# Antibody recognition of a DUF982 domain-containing protein

The target was a DUF982 domain-containing protein from Brucellaceae.

Target sequence: MPFRGNKYQGTYAPEDLRVLQVAYNRCCAVLDRCPTTHEDKEILARAIIRTYVSGAHDPDKIAEIVAKLELARV

Starting antibody Fv, numbered sequentially along each chain: VH: EVQLQESGAELVRPGTSVKMSCKAAGYTFTDYVMGWVKQRPGHGLEWIGDILPENGVTNYNEKFKGKATLTADTSSSTAYMQLSSLTSEDSALYYCARPLSDTTRYYGYWGQGTLVTVSA VL: DIVMTQSPASLSASVGETVTITCRASENIYNQLTWYQQKQGKSPQLLVYNANNLAEGVPSRFSGSGSGTQFSLKINSLQPEDFGSYYCQHHGSSTRTFGTGTKLEIK

Computed backbone of the complex, before any changes:
């Protein structure tokens, strides 16, 4: 789980991390990916973070934006 | 080397609009937000907003909604800010800035600034 | 809206002195506070991020501390190159709020 460890705790508040984790899990569900073992989990987590940083704060909207971009890749 | 090159100084009249640019080099333009910051003499720094070129998502300081419009052109790796309905309060130095990394919210790289002078 | 108040607004000090600049948030911001240095005529530069982490290349005479609502930037043994303006910034989920600024002048 990308947002569970100490990796981001110095950068983000606990409530931010909860939103990011929900968005990540929802995005994984849309993409039919295992959130803990998928090879691209860190790439996906960074896309979730970037979208959050840019102003999207609703985890469902973040997941939709990120999943749409990911599904458009070859 | 991360480089942010801003457009040149602008001398403009009240009631008009101005559009400035920030050309990025040395990194993947689409993966990082581009922030914009206003500096007036005696008023310090004010955050205007951020844009993520990857998806066009923007986040504005409420004070600048309706004043500033942020856009990005991924083909030229250039971010833009347009200021509308200019008044003397808009005379300032305007910076573009990029976060230190794609997962941080504090700015690690800054452009040189675009000076806007609004003269009646 | 979160208000970030710096004090003092201006400060004069001699080379070799130790100074402390403070930044107060109107509500709890955890460690989401970053310090920038701006020398006259230059762009701001990242100095300390997330309250207490020195940016790359920043001399160890700089240190940041605090959490919650009260933060400090300490400069030990001031050097001539340290004068300029210092800004704190809160970087929350939806806002990026700069402090009011502190101008450091060398006597």
């Amino acid at each position: 789980m990308p947002f569970r460890g100490n990796k981001y705790q110095g950068t983000y508040a606990p409530e931010d991390l909860r939103v990011l984790q929900v968005a990540y899990n929802r995005c994984c569900a849309v993409l039919d990916r295992c959130p803990t073992t998928h090879e691209d989990k860190e790439i996906l987590a960074r896309a979730i973070i970037r979208t959050y940083v840019s102003g999207a704060h609703d985890p469902d909207k973040i997941a939709e934006i990120v999943a749409k971009l990911e599904l458009a890749r070859v | 080397e991360v480089q942010l090159q801003e457009s040149g100084a602008e001398l403009v009249r009240p009631g008009t609009s101005v559009k400035m640019s920030c050309k990025a080099a040395g990194y993947t333009f689409t993966d990082y937000v581009m922030g914009w910051v206003k500096q007036r003499p005696g008023h310090g720094l004010e955050w205007i907003g951020d844009i993520l070129p990857e998806n066009g998502v923007t986040n504005y300081n409420e004070k600048f909604k309706g004043k500033a419009t942020l856009t990005a052109d991924t083909s030229s790796s250039t971010a833009y800010m347009q200021l509308s309905s200019l008044t003397s309060e808009d005379s300032a130095l305007y910076y573009c800035a990029r976060p230190l990394s794609d997962t941080t919210r504090y700015y690690g790289y800054w452009g040189q600034g675009t000076l806007v002078t609004v003269s009646a | 809206d979160i208000v970030m108040t710096q004090s003092p607004a201006s400060l004069s000090a001699s080379v070799g002195e130790t100074v402390t600049i403070t930044c107060r948030a109107s509500e709890n911001i955890y460690n989401q506070l970053t310090w920038y240095q701006q020398k006259q005529g230059k762009s701001p530069q990242l100095l300390v991020y997330n309250a207490n982490n020195l940016a790359e290349g920043v001399p160890s005479r700089f240190s940041g501390s605090g959490s919650g609502t009260q933060f400090s930037l300490k400069i030990n043994s001031l050097q001539p190159e340290d004068f300029g303006s210092y800004y704190c910034q809160h970087h929350g989920s939806s806002t990026r709020t700069f402090g009011t600024g502190t101008k450091l002048e060398i006597k």

All structures here were modelled, and every effect on binding is a prediction rather than a measurement.

Mutant 1. The substitution V57I lengthened a heavy-chain side chain in CDR-H2 that rested against target S54 and G55. Predicted affinity was similar to that of the starting design, which remained the current lead. Isoleucine touched the same two residues, while heavy N55 lost a hydrogen bond to target T51. The extra methylene apparently found nothing further to grip.

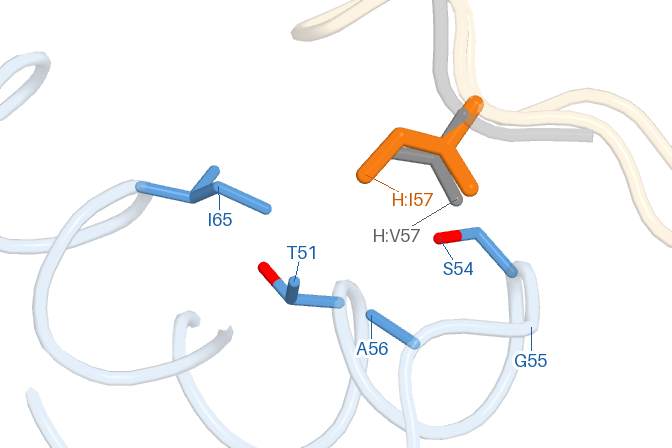
Heavy V57I near target T51, S54, G55 and I65, with the old side chain gray, the new one orange and target residues blue. In every panel, a dashed line is a polar contact in that particular model; some don't hold up in repeat predictions, and the text doesn't count them.

Mutant 2. Heavy S101E in CDR-H3 was combined with light R96K in CDR-L3. The serine had no lasting contact with the target, and the arginine hydrogen-bonded to the backbone of target V53. The complex was predicted to form more readily, and this mutant became the current lead. Neither new side chain engaged the target steadily, and heavy R105 lost its hydrogen bond to the target T11 backbone. The contacts did not explain the gain, and neither substitution could be credited alone.

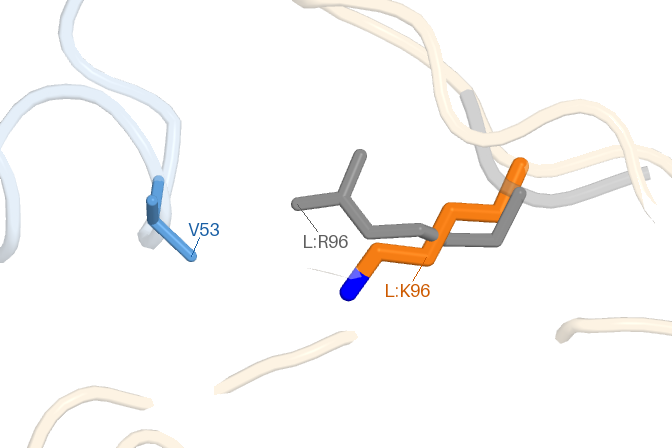
Light R96K beside target V53.

Mutant 3. Heavy T104R placed a long, charged residue in CDR-H3, where threonine had only grazed target T11, Y12 and V53. The predicted consequence for complex formation was a large loss, and the current lead was kept. The arginine could not be placed reliably. It may have been too bulky for the site, or repelled by the nearby target arginines, but both explanations were tentative.

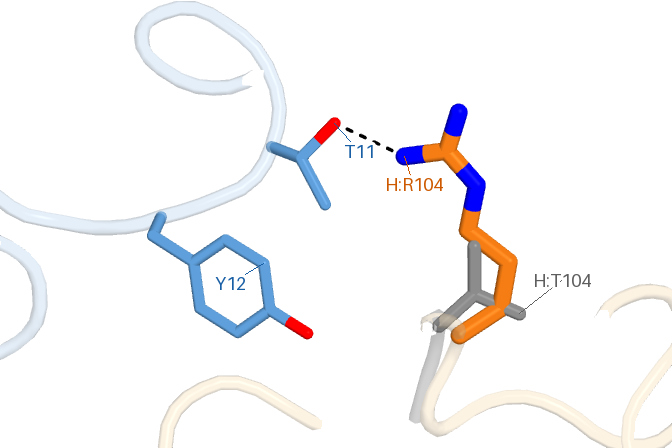
Heavy T104R with target T11 and Y12.

Mutant 4. Light S94T added a methyl group to a CDR-L3 serine lying against target H57. The computed verdict was neutral, so the substitution was not adopted. Threonine kept that contact. Elsewhere, light Y30 stopped packing against target E15, and light N50 lost its hydrogen bond to the target G10 backbone. Position 94 seemed to accept a slightly larger polar residue without profiting from it.

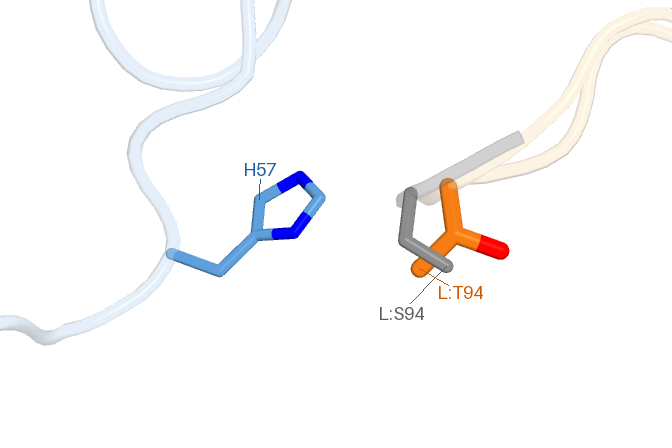
Light S94T next to target H57.

Mutant 5. Light Y30W enlarged a CDR-L1 aromatic residue that covered target A13, P14 and E15 and hydrogen-bonded to E15. Predicted affinity was lower than that of the current lead, and tyrosine stayed. Tryptophan retained only the contact with target A13. The likely reason was that the indole neither matched this surface as well nor offered a donor where the tyrosine hydroxyl had met the glutamate.

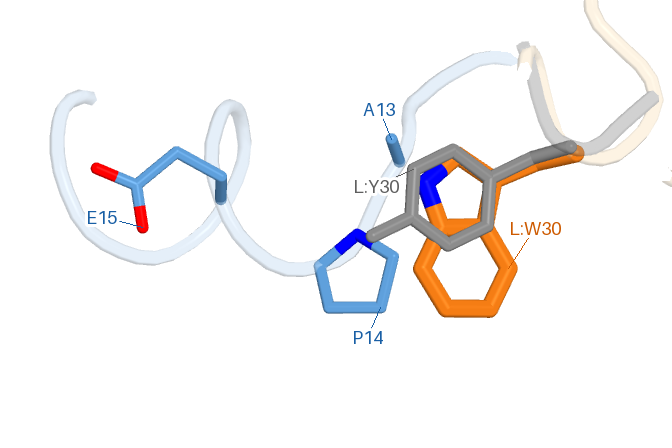
Light Y30W alongside target A13, P14 and E15.

Mutant 6. Light T95Q and light K96R changed adjacent CDR-L3 residues, neither of which had been in steady contact with the target. The complex was expected to form as readily as before, and the current lead stood. The glutamine made no lasting contact, while the restored arginine regained its hydrogen bond to the target V53 backbone. That bond thus appeared to be worth little. The result also hinted that heavy S101E lay behind the earlier gain, although the accompanying light T95Q left this unproven.

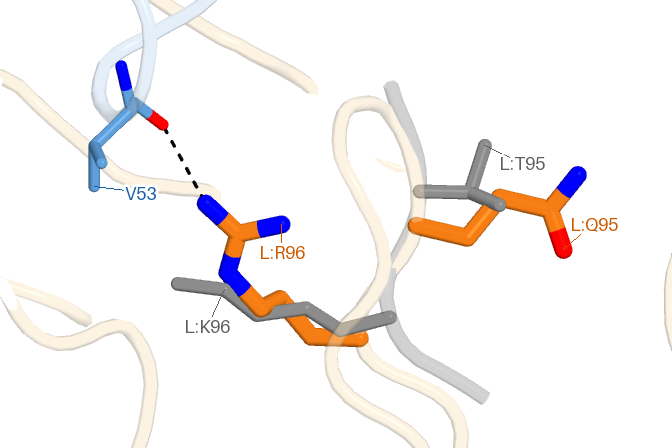
Light K96R and T95Q with target V53.

Mutant 7. Heavy N59P replaced a CDR-H2 asparagine that touched target G55 and shared a backbone-to-backbone hydrogen bond with target S54. The modelled effect on complex formation was a gain, making this mutant the current lead. Proline packed against target S54, and the backbone bond disappeared. Also lost were the hydrogen bonds from heavy N55 to target T51 and light N50 to target G10, and the packing of heavy R105 on target Y12. The ring's fit against the target, or its stiffening of the backbone, presumably outweighed these losses.

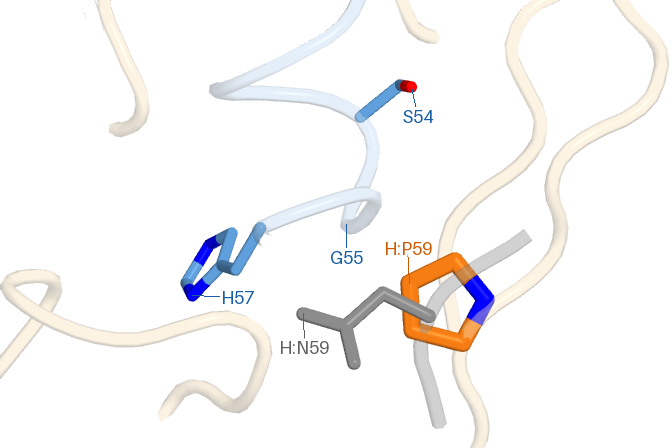
Heavy N59P near target S54, G55 and H57.

Mutant 8. Heavy P99L altered the base of CDR-H3, where proline had made no persistent target contact. The computed verdict was a large gain, and the mutant took over as the current lead. Leucine merely brushed target V53, while light Q32 exchanged its hydrogen bond to target D16 for one to the T11 backbone. So little new contact could hardly account for the effect. Removing proline's backbone constraint may have let the loop settle more favorably.

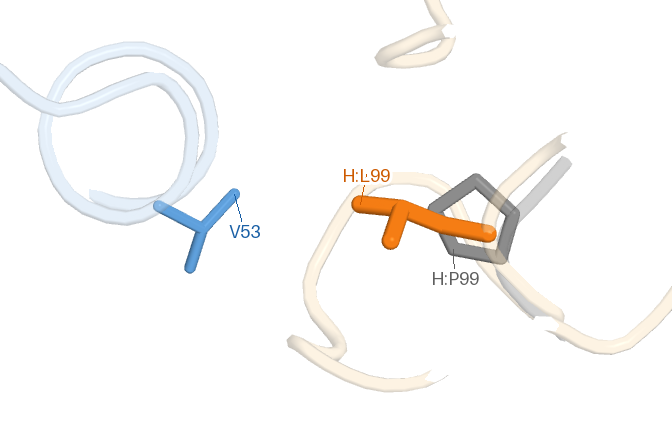
Heavy P99L and target V53.

Mutant 9. Heavy E54I removed the charge from a CDR-H2 residue that formed a salt bridge with target R50 and lay against target L69. Predicted affinity was similar to that of the current lead, which was retained. Isoleucine kept the L69 contact without the salt bridge, and light Q32 returned from target T11 to D16. The ion pair seemed dispensable, perhaps because an exposed salt bridge barely repays the cost of shedding water, or because hydrophobic contact compensated.

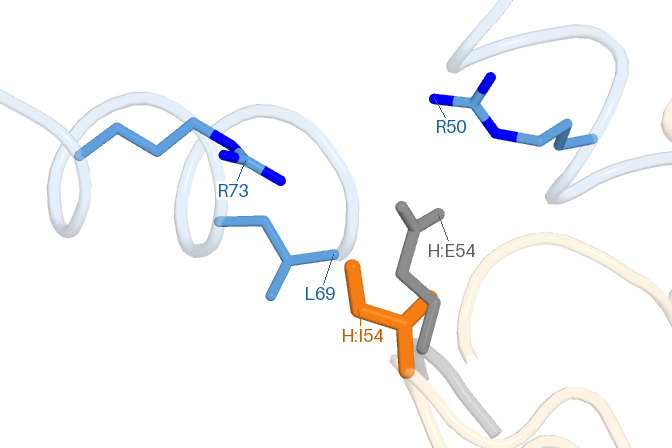
Heavy E54I among target R50, L69 and R73.

Mutant 10. Heavy L52F and heavy T103H introduced two aromatic rings. The CDR-H2 leucine had packed against target R50 and S54, while the CDR-H3 threonine had contacted target R46 and I49 and made a backbone hydrogen bond with target Y12. The complex was predicted to form far less readily, and neither substitution was kept. Phenylalanine preserved the leucine's contacts, but histidine retained only the Y12 bond. Heavy D31 gained a salt bridge to target R50, and heavy R105 packed on Y12 again. Lost packing at position 103 was a plausible cause, though crowding by phenylalanine could not be excluded.

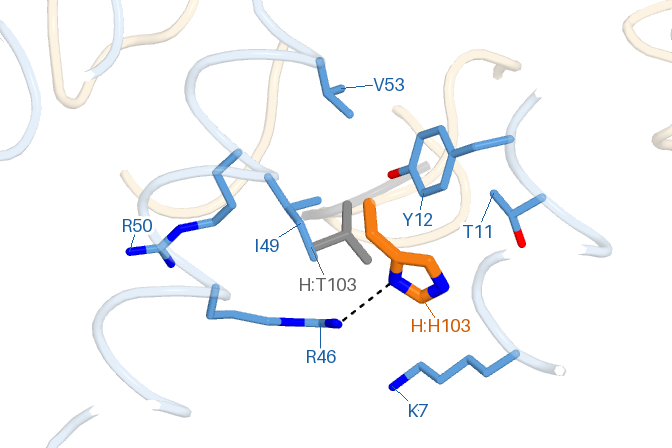
Heavy T103H with target Y12, R46, I49 and R50.

Mutant 11. Light S94N put an amide in place of the CDR-L3 serine, which now touched both target G55 and H57. No appreciable difference in complex formation was predicted, and the current lead was unchanged. Asparagine kept both contacts, and light Q32 again switched from target T11 to D16. As with threonine, a modest polar side chain appeared to be all this position needed.

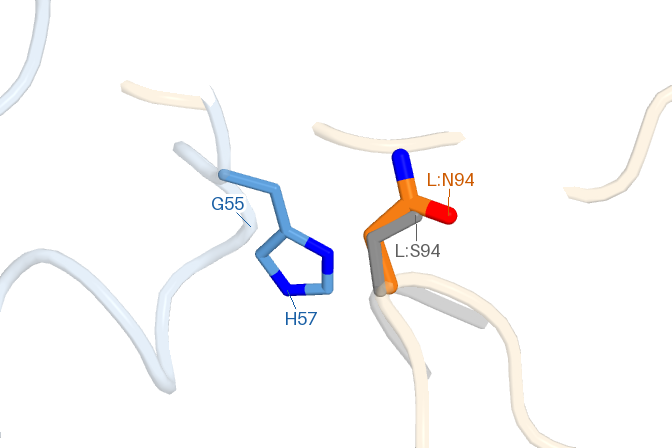
Light S94N beside target G55 and H57.

Mutant 12. Heavy L99H replaced the CDR-H3 leucine that lightly touched target V53. The modelled verdict was neutral, and leucine stayed in the current lead. Histidine touched V53 just as lightly. Heavy R105 traded its salt bridge with target D16 for a hydrogen bond to the V53 backbone, light Q32 moved to D16, and heavy V57 reached target A56. Since two such different residues served equally, the earlier gain probably reflected removing proline or filling space more than hydrophobicity itself.

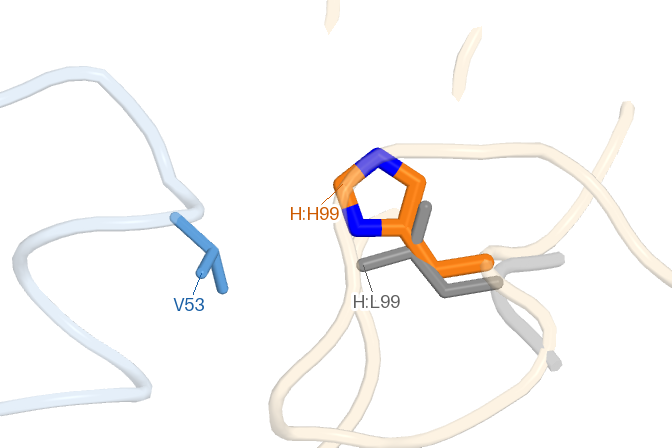
Heavy L99H near target V53.

Mutant 13. Heavy T103S removed a methyl group from the CDR-H3 threonine that lay against target R46 and I49 and made a backbone hydrogen bond with Y12. Predicted affinity fell below that of the current lead, so threonine was retained. Serine preserved the hydrogen bond but lost both packing contacts. Light Q32 shifted to target D16, as it had in several neutral mutants. The methyl group therefore seemed to matter, probably by meeting target I49 and the aliphatic stem of R46.

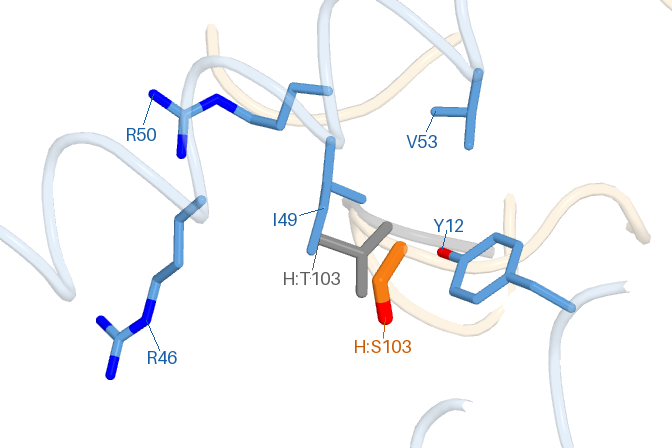
Heavy T103S with target Y12, R46, I49 and V53.

Mutant 14. Heavy N55F exchanged a small polar CDR-H2 residue, in contact with target I65, for an aromatic one. Complex formation was expected to be much less favorable, and the current lead was kept. Phenylalanine touched target T51, I65 and L69, but neighboring heavy E54 lost its hold on both target R50 and L69. Because heavy E54I had tolerated losing the salt bridge, that loss alone was an unlikely cause. The ring more probably displaced its neighbor or distorted the loop.

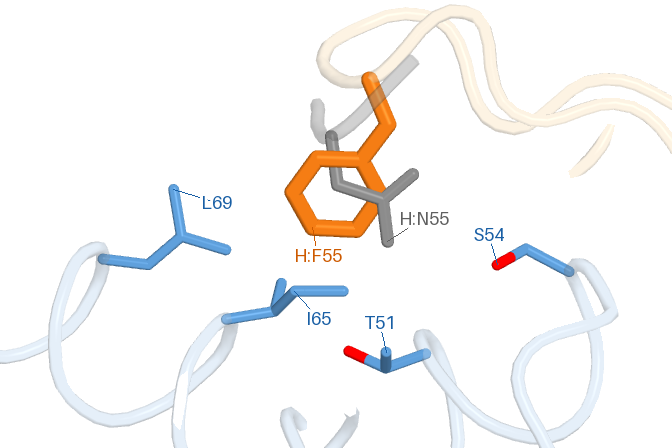
Heavy N55F among target T51, S54, I65 and L69.

Mutant 15. Heavy P59G replaced the rigid CDR-H2 residue resting on target S54 with the most flexible one. The predicted result was a loss, and proline remained. Glycine restored the backbone hydrogen bond with S54, and heavy N55, V57 and R105 picked up contacts with target T51, A56 and Y12, respectively. However, heavy L52 left target S54, light S94 left G55, and light Q32 lost its bond to T11. With both glycine and asparagine trailing proline, rigidity or ring packing appeared more valuable than the backbone bond.

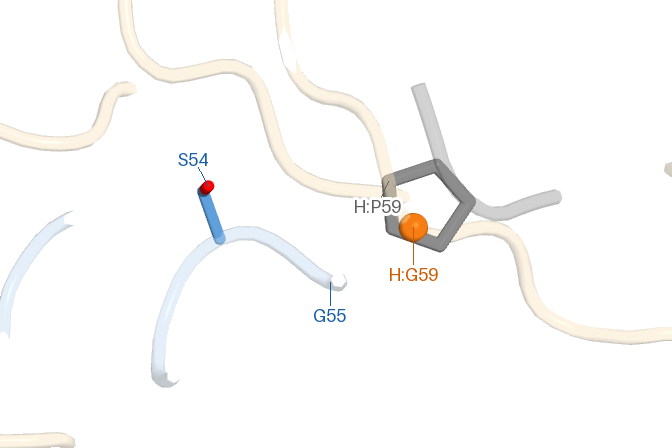
Heavy P59G next to target S54 and G55.

Mutant 16. Heavy P59N was paired with heavy T103D. The proline had packed against target S54, and the threonine had engaged target Y12, R46 and I49. The computed verdict was a large loss, and both substitutions were set aside. Asparagine touched target G55, from which heavy V57 and light S94 withdrew. Aspartate kept the Y12 bond and I49 contact and formed salt bridges with target K7 and R46. Reversing the favorable heavy N59P probably contributed, and partly burying a carboxylate beside I49 may have added a cost, but the two effects could not be separated.

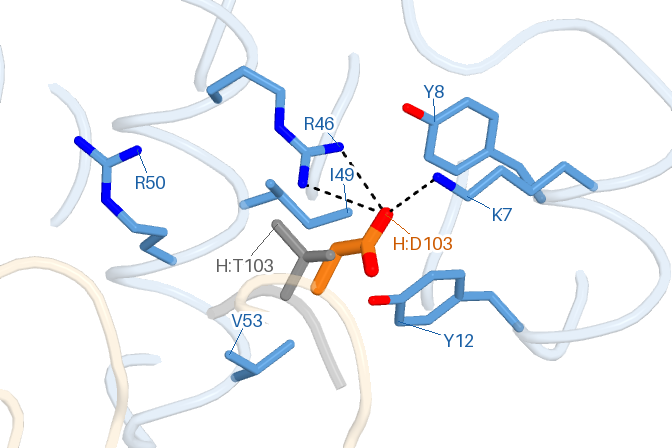
Heavy T103D with target K7, Y12, R46 and I49.

The best design overall was mutant 8, carrying heavy N59P, P99L and S101E and light R96K. It was predicted to bind far better than the starting antibody, although its modelled interface was only moderately certain.

Final sequence: VH: EVQLQESGAELVRPGTSVKMSCKAAGYTFTDYVMGWVKQRPGHGLEWIGDILPENGVTPYNEKFKGKATLTADTSSSTAYMQLSSLTSEDSALYYCARLLEDTTRYYGYWGQGTLVTVSA VL: DIVMTQSPASLSASVGETVTITCRASENIYNQLTWYQQKQGKSPQLLVYNANNLAEGVPSRFSGSGSGTQFSLKINSLQPEDFGSYYCQHHGSSTKTFGTGTKLEIK

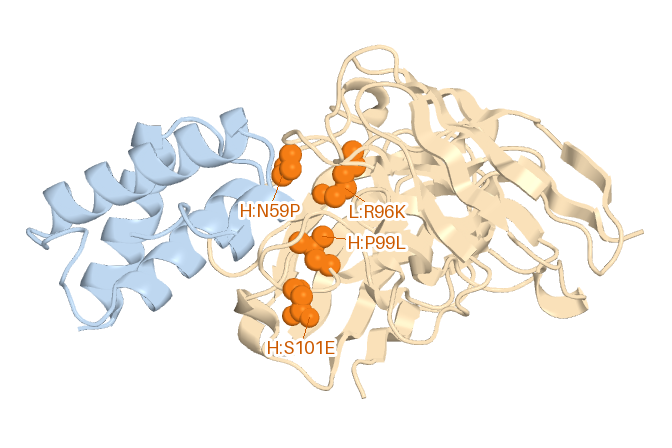
The whole final complex, with the target pale blue, the antibody pale orange and side chains that differ from the start shown as orange spheres.

The predictions favored close fit over added bulk or extra polar bonds. In CDR-H3, heavy T103 supplied compact packing against target R46 and I49, while heavy D102 paired with target R46 and R50 and heavy R105 with target D16, although those two charged residues were never varied. In CDR-H2, heavy L52, V57 and P59 covered the surface around target S54, with proline preferred at 59 and the small asparagine preferred over phenylalanine at 55. Light Y30 suited target A13, P14 and E15 through its ring and hydroxyl. Away from close contact, heavy 99 did better with leucine or histidine than with proline, and heavy E101 and light K96 were favored as a pair.

Heavy 54 accepted glutamate or isoleucine, heavy 57 valine or isoleucine, and light 94 several modest polar residues. The models argued against arginine at heavy 104, phenylalanine at heavy 55, glycine at heavy 59, serine at heavy 103 and tryptophan at light 30. Histidine and aspartate at heavy 103 were also suspect, but each was seen only alongside another substitution.